Student: What surface of the target does this nanobody cover?

Tutor: A patch of helices and neighbouring loops on a gamma-glutamylcyclotransferase family protein from Desulfobulbaceae. All structures and binding effects here are model predictions, so experiments might show something different.

Student: The target sequence is: MHYLVFVYGTLKKGFSNHRLLTGAEFVGAAQTLEKFAMYYSTGTPIVLKEEAVSPIFGELYRVDEKILAALDSLEGHPDWYRREQVDISVDDGGQGKRLETAWLYFSLDKRGMLVPSGKFLSEVEPQW

The starting nanobody is: EVQLVESGGGLVQAGGSLRLSCVASGISISGNLMAWYRQPPGNERDWVATIKSDGTPYADSVKGRFTVSRDNAKNTLYLQMNSLEPEDTATYYCWDPDNLIWGQGTLVTVSS

Backbone model:
Amino acid sequence: MHYLVFVYGTLKKGFSNHRLLTGAEFVGAAQTLEKFAMYYSTGTPIVLKEEAVSPIFGELYRVDEKILAALDSLEGHPDWYRREQVDISVDDGGQGKRLETAWLYFSLDKRGMLVPSGKFLSEVEPQW
Amino acid sequence: EVQLVESGGGLVQAGGSLRLSCVASGISISGNLMAWYRQPPGNERDWVATIKSDGTPYADSVKGRFTVSRDNAKNTLYLQMNSLEPEDTATYYCWDPDNLIWGQGTLVTVSS
């Protein structure tokens, strides 16, 4: 069984936790259709479901059940972060973009500073 | 040849304590992301706790009662379970998400 997972933070290519996606299929660069709020604190972004500031930008992956369990353990799902299905626009290398529904890990607690762009760019630099 | 082996399970009265061990062989768990899960009889596996370099999050149902630790010299992950309740009855599994390896599990039964 395979699952679509949208990642916006340290799981992205070139970031510290990307190794957990070893063996997953990179589908493409992606963004949420709905607006949410991204916050950043000390190398880690979070996304809050209940605040609408911007689309969230990231990457879409297709993962199997074992990789999904690895991501869930990283995020402490369901009590630390909770994944929910959201609508995603993805550019998978074809002509134009297409719509998918994918899992996104939402934080249950607000912390850090707002990232108005919805783009997590660096683990070591301010995001504004 | 990579294995995770849990031990320390058994029968315990409510209010009691147990310490579970997960010994890794064929890999080092030093500094790695590791987790504990549990599977109550007839149910799915539930996340219990994760130990990682920047914190140790716990499931709401075990916060304040369970503690995860590791001993890198012994290549062993621990789960200290205090104030046990009958709802803690489950098979407990060690999980290595980097290598995608589950342990074989150790049964904990908490009697009222």

How do they meet?

Tutor: Numbering sequentially along each chain, without an antibody scheme, the target offers nonpolar Leu20, Ala70, Leu74 and Trp80, polar Ser73, and charged Arg19 and Asp79. All three binder CDR loops touch it, as does some framework. Each round alters the template, meaning the best design so far.

Student: Round one makes Pro57Tyr and Trp95Gln. The proline rests against target Trp80, while the tryptophan covers target Ala69 and Ala70 and hydrogen-bonds to Ser73. How does binding change, if at all?

Tutor: Predicted binding deteriorates sharply, with no reliable placement of the binder. Losing aromatic packing or crowding target Trp80 could each be responsible.

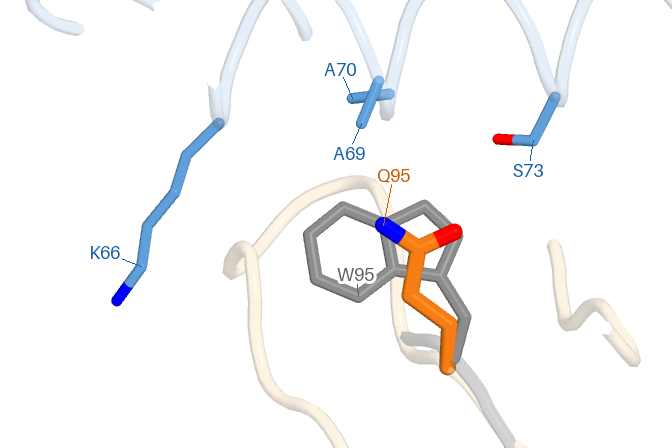
Trp95Gln overlaid on the template pose near target Lys66, Ala69, Ala70 and Ser73, with the old side chain gray, the new orange and target residues blue. In every panel, a dashed line is a polar contact in that particular model; the discussion ignores those that don't recur across predictions.

Student: Binder Pro97 sits against target Ala70. With Pro97Lys alone, would binding stay the same?

Tutor: No, it is predicted to fall greatly, and the docking becomes uncertain. A charged side chain probably suits this largely nonpolar spot poorly.

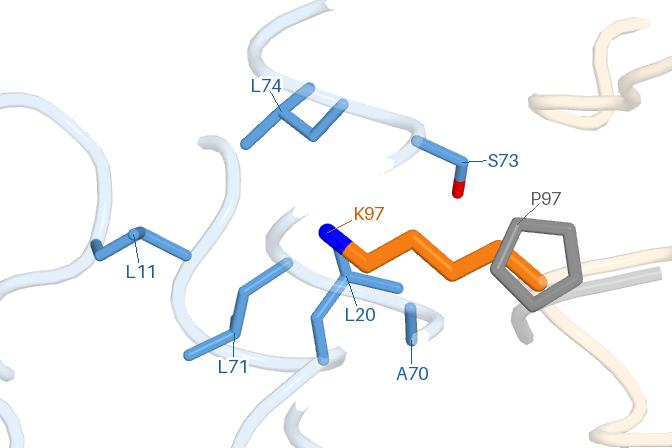
Pro97Lys overlaid on the template pose near target Leu20, Ala70 and Leu74.

Student: Next come Pro57Asp, Tyr58Arg, Pro97Arg and Leu100Ile. The originals touch target Trp80, Asp79 (faintly), Ala70 and Lys66, respectively. Beneficial, detrimental or neutral?

Tutor: Strongly detrimental in the prediction, leaving no trustworthy pose. Positive charge at binder position 97 is again suspect, though any of the four could contribute.

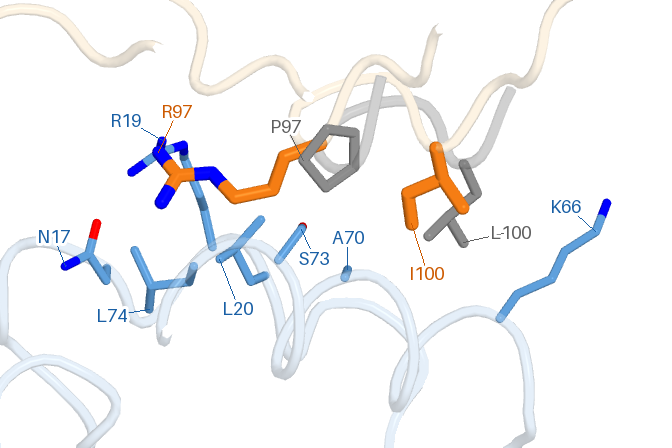
Pro97Arg and Leu100Ile overlaid on the template pose near target Leu20, Lys66 and Ala70.

Student: What is expected from Leu33Asp, Lys52Leu, Pro57Ile and Pro97Leu? Binder Leu33 touches target Leu20 and Leu74, binder Lys52 and Pro57 meet target Trp80, and binder Pro97 meets target Ala70.

Tutor: Probably unchanged binding, so the template stays. The aspartate forms a salt bridge with target Arg19, binder Leu52 meets target Leu74, and the isoleucine keeps the Trp80 contact. Binder Leu97 spreads across target Leu20, Ala70, Ser73 and Leu74. Gains and losses may cancel.

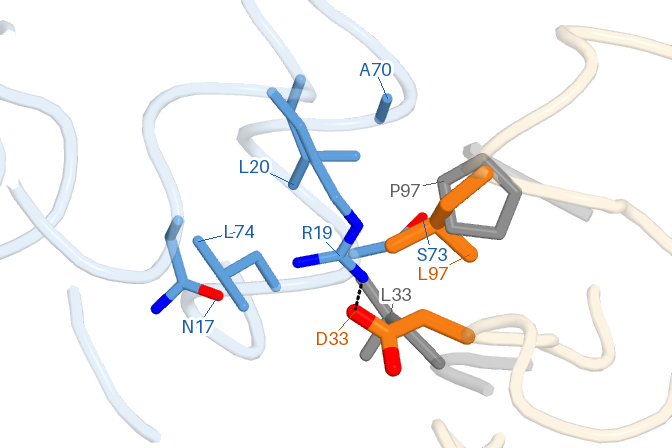
Pro97Leu and Leu33Asp near target Arg19, Leu20, Ala70 and Leu74.

Student: Binder Thr50 hydrogen-bonds to the backbone of target Ser73, and binder Asp98 pairs with target Arg19. Would Thr50Arg with Asp98His be preferred?

Tutor: No, the template is predicted to bind far better, and the variant finds no convincing position. Histidine probably forfeits the salt bridge, and arginine may be too large for the threonine's place.

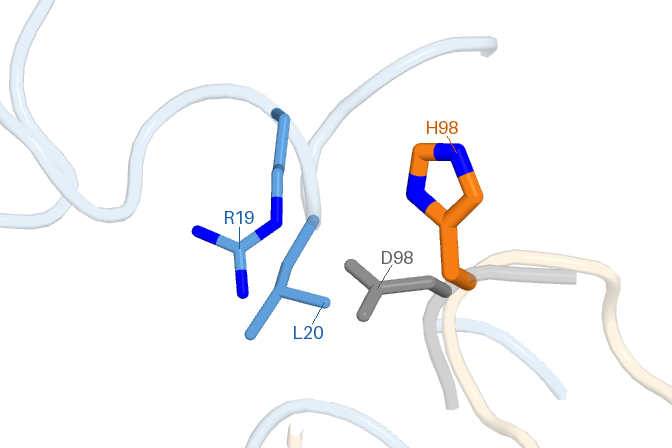
Asp98His overlaid on the template pose near target Arg19 and Leu20.

Student: Which way does binding move with Ala35Val and Tyr58Phe? The originals only graze target Ser73 and Asp79, respectively.

Tutor: Steeply downward in the model, with no dependable pose. Such light contacts do not explain the loss.

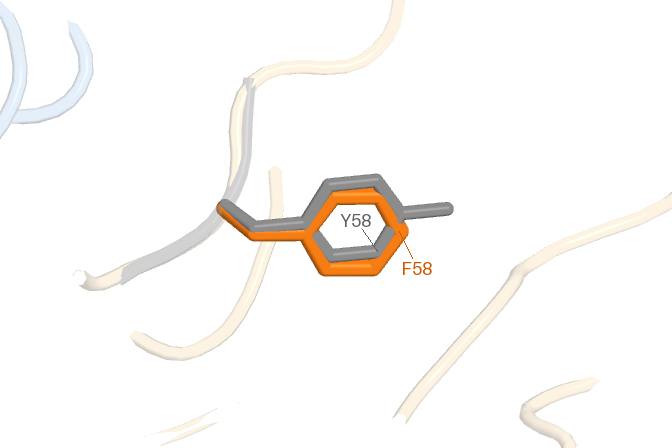
Tyr58Phe overlaid on the template pose, with no target residue close enough to draw.

Student: Round seven combines Leu33Asp, Ser53Pro, Pro57Ile and Pro97Leu. The serine has no stable contact, the leucine touches target Leu20 and Leu74, and the prolines touch target Trp80 and Ala70. Any change?

Tutor: Computed binding deteriorates greatly, and placement is unresolved. Compared with round four, this adds Ser53Pro and omits Lys52Leu, so proline may distort the loop, or the other replacements may depend on binder Leu52.

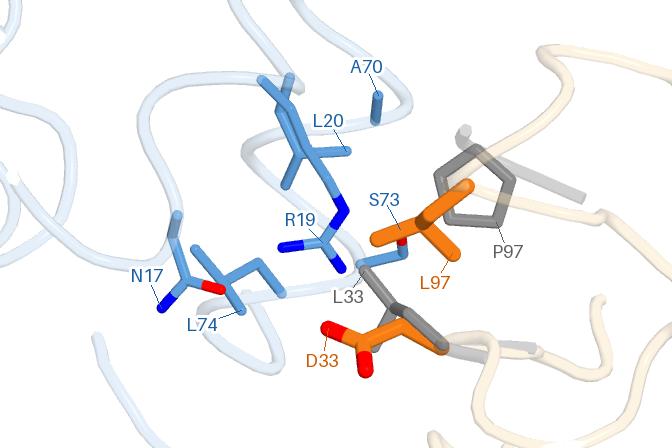
Pro97Leu and Leu33Asp overlaid on the template pose near target Arg19, Leu20, Ala70 and Leu74.

Student: Would binding hold steady with Leu33Met and Thr50Phe, replacing residues that touch the two target leucines and the Ser73 backbone?

Tutor: No, a large decrease is predicted, without a clear pose. Phenylalanine adds bulk and lacks threonine's hydroxyl, although the methionine may also matter.

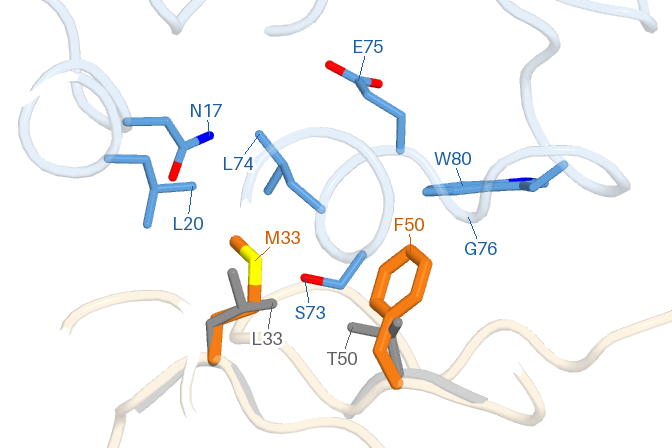
Leu33Met and Thr50Phe overlaid on the template pose near target Leu20, Ser73, Leu74 and Trp80.

Student: How would you label Pro57Phe alone, at the contact with target Trp80?

Tutor: Severely detrimental to modelled binding, with no settled arrangement. The larger ring may not fit, or the loop may benefit from proline's rigidity.

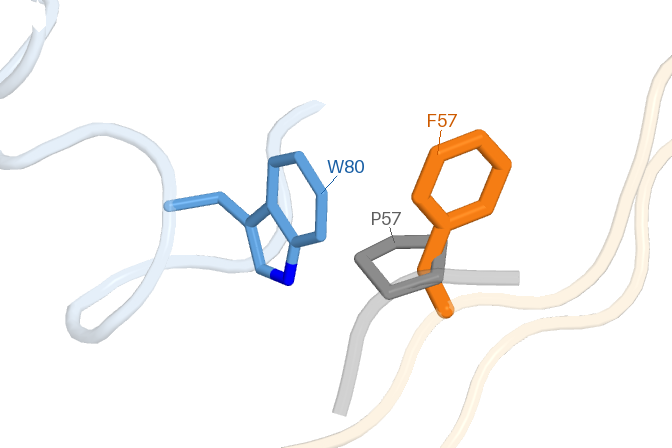
Pro57Phe beside target Trp80.

Student: Binder Ala59 just brushes target Asp79. What should I expect from Ala59Ile?

Tutor: Probably much diminished binding, and the complex is poorly defined. There may be too little room for a branched side chain.

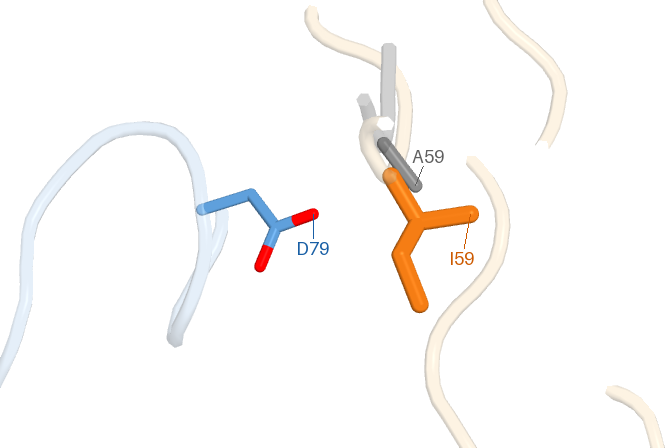
Ala59Ile beside target Asp79.

Student: Binder Lys52 lies against target Trp80. Would Lys52Arg be preferred over the template?

Tutor: Yes, it is predicted to bind better and becomes the template. Arginine keeps that packing and adds a hydrogen bond to the backbone of target Leu74. Its longer, forked tip plausibly reaches a carbonyl that lysine misses.

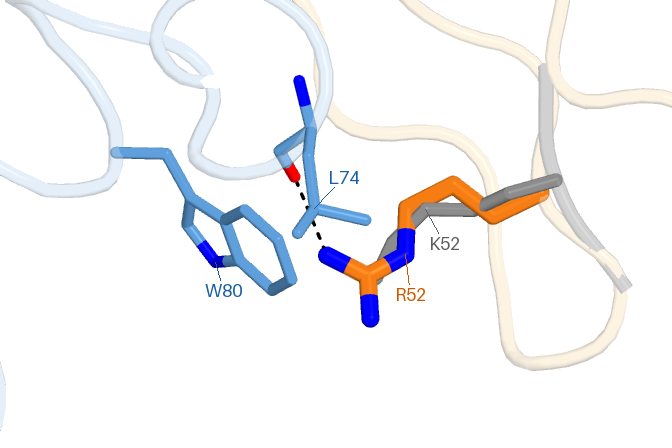
Lys52Arg beside target Leu74 and Trp80.

Student: Now Asn32Ser, Ala35Thr, Pro57Val and Leu100Tyr. The asparagine has no lasting contact, the alanine skims target Ser73, and the others meet target Trp80 and Lys66. Which way does binding go?

Tutor: Far downward, by prediction, with no credible docking. Binder positions 35, 57 and 100 all figure in earlier losses, but no single cause is isolated here.

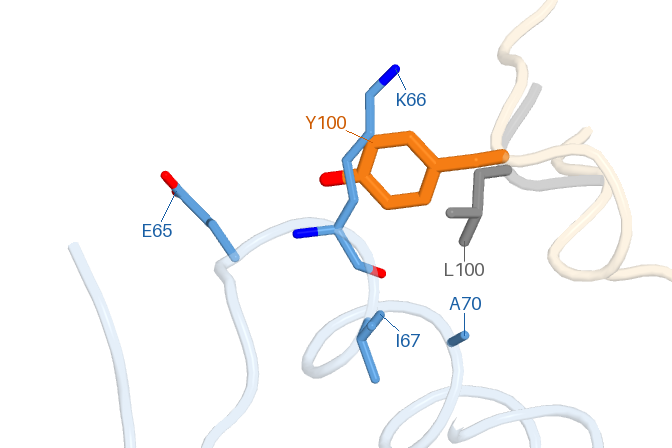
Leu100Tyr overlaid on the template pose near target Glu65, Lys66, Ile67 and Ala70.

Student: What change follows Leu33Met, Thr50Leu, Arg52Lys and Asp98Ile? The leucine touches target Leu74, the threonine and arginine bond to the target backbone, and the aspartate pairs with target Arg19.

Tutor: Expected binding deteriorates badly, and the pose is uncertain. Giving up three polar interactions together is a likely reason.

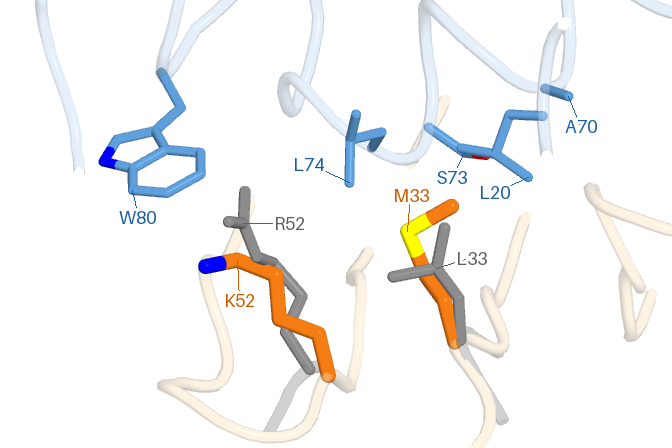
Leu33Met and Arg52Lys overlaid on the template pose near target Leu20, Leu74 and Trp80.

Student: If Leu33Ile and Asp98Glu were the only differences, at those contacts with target Leu74 and Arg19, would binding remain the same?

Tutor: No, it is predicted to increase, and both enter the template. The isoleucine only lightly touches target Asn17, Arg19, Leu20 and Leu74. The glutamate keeps the salt bridge and also leans on target Leu20. Its extra methylene may help, but the two effects cannot be separated.

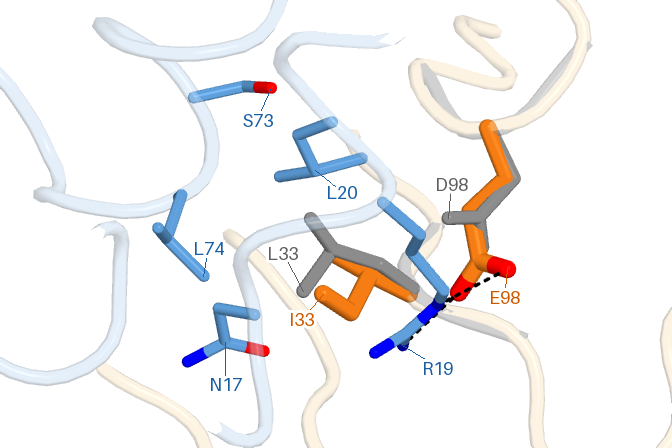
Leu33Ile and Asp98Glu near target Asn17, Arg19, Leu20 and Leu74.

Student: Which label fits Ile33Pro with Ser53His, replacing that lightly touching isoleucine and a serine with no regular partner?

Tutor: Detrimental, according to the model. Proline packs against target Leu74, while histidine finds no steady partner. These contacts leave the decline unexplained.

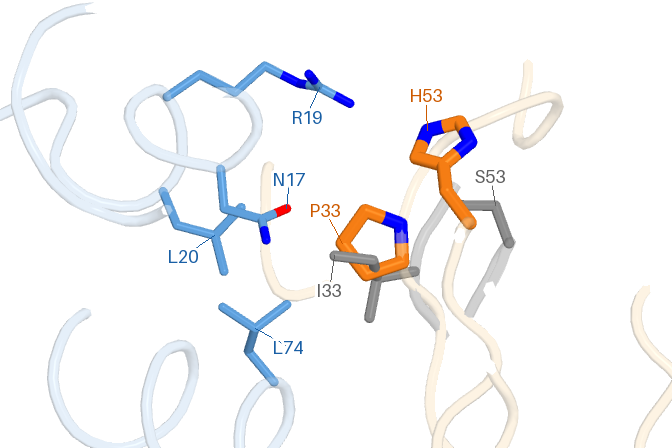
Ile33Pro and Ser53His with target Asn17, Arg19, Leu20 and Leu74.

Student: And the expectation for Ile33Pro with Trp95Tyr? The isoleucine's contacts are faint, while the tryptophan still engages target Ala69, Ala70 and Ser73.

Tutor: Probably unchanged binding, so neither is kept. Proline meets target Leu74, and tyrosine covers the tryptophan's three partners while hydrogen-bonding to the Ala70 backbone. One aromatic seems able to stand in for another.

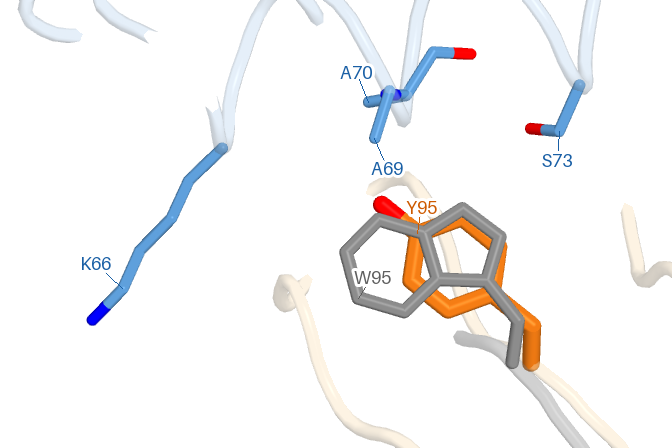
Trp95Tyr near target Lys66, Ala69, Ala70 and Ser73.

Student: Take Ile33Pro and Trp95Tyr at those same contacts, plus Ser53His and Tyr58Val, where neither old residue now holds the target steadily. Is that variant preferred?

Tutor: Yes, it has better predicted binding, and all four carry forward. Proline meets target Leu74, tyrosine covers target Ala70 and Ser73, histidine grazes target Thr42, and valine makes no stable contact. Binder Arg52 gains a salt bridge to target Glu75, and binder Asp54 a hydrogen bond to target Thr44. CDR2 may settle differently. Only Tyr58Val is absent from both preceding rounds, but the benefit could require the combination.

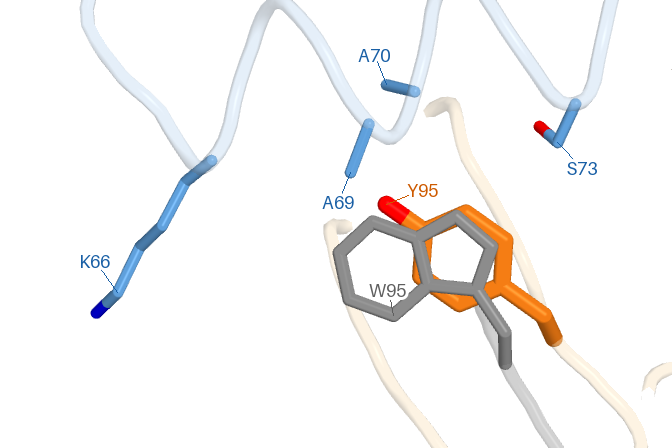
Trp95Tyr beside target Lys66, Ala69, Ala70 and Ser73.

Student: Binder Arg52 now engages target Leu74, Glu75 and Trp80. Which direction does Arg52Val take binding?

Tutor: Sharply downward in the prediction, and the binder shifts. Valine retains packing with target Trp80, but cannot supply the hydrogen bond or salt bridge, which probably explains the drop.

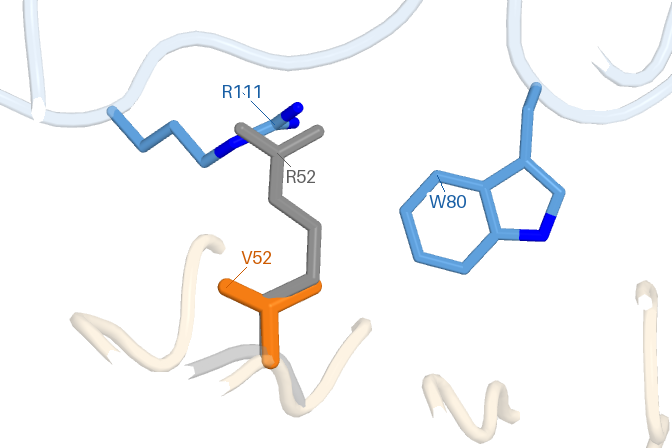
Arg52Val near target Trp80 and Arg111, with the old binder overlaid on the new pose.

Student: How does binding respond to Arg52Leu, at those same three contacts?

Tutor: Modelled binding deteriorates greatly, with no reliable pose. A larger nonpolar side chain apparently cannot replace arginine's polar tip. Round four tolerates leucine, but there it replaces lysine alongside three other replacements.

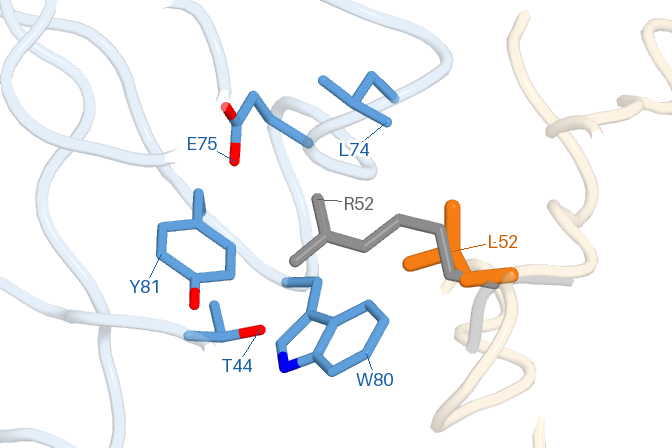
Arg52Leu near target Thr44, Leu74, Glu75, Trp80 and Tyr81.

Student: Which design is best overall?

Tutor: The one from round seventeen, carrying Leu33Pro, Lys52Arg, Ser53His, Tyr58Val, Trp95Tyr and Asp98Glu. It is predicted to bind far better than the start, with a confidently modelled interface. Its sequence is: EVQLVESGGGLVQAGGSLRLSCVASGISISGNPMAWYRQPPGNERDWVATIRHDGTPVADSVKGRFTVSRDNAKNTLYLQMNSLEPEDTATYYCYDPENLIWGQGTLVTVSS

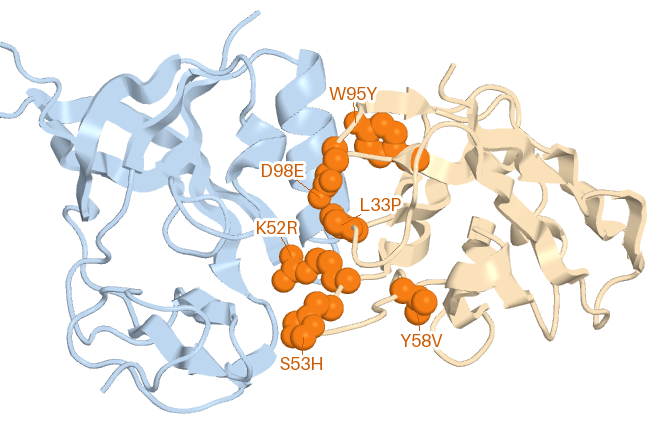
The final complex, with the target pale blue, the binder pale orange and side chains differing from the start as orange spheres.

Student: So what does this target want from a binder?

Tutor: The predictions most clearly favor arginine at binder position 52, which packs against target Trp80, bonds to the Leu74 backbone and pairs with Glu75. They also favor an acid at 98 facing target Arg19, an aromatic at 95 over target Ala70 and Ser73, and a small hydrogen-bonding residue at 50, though that evidence comes from combined replacements.

In the best design, compact prolines at binder positions 33, 57 and 97 cover nonpolar target surface. Binder Tyr37, Trp47, Asp54 and Asp60 add contacts but are never varied, and binder Leu100 rests on target Lys66.

The predictions argue against trading binder Arg52 for a nonpolar residue, and against positive charge at 97, aromatic rings at 57, and added bulk at 59 or, less certainly, 35 and 50.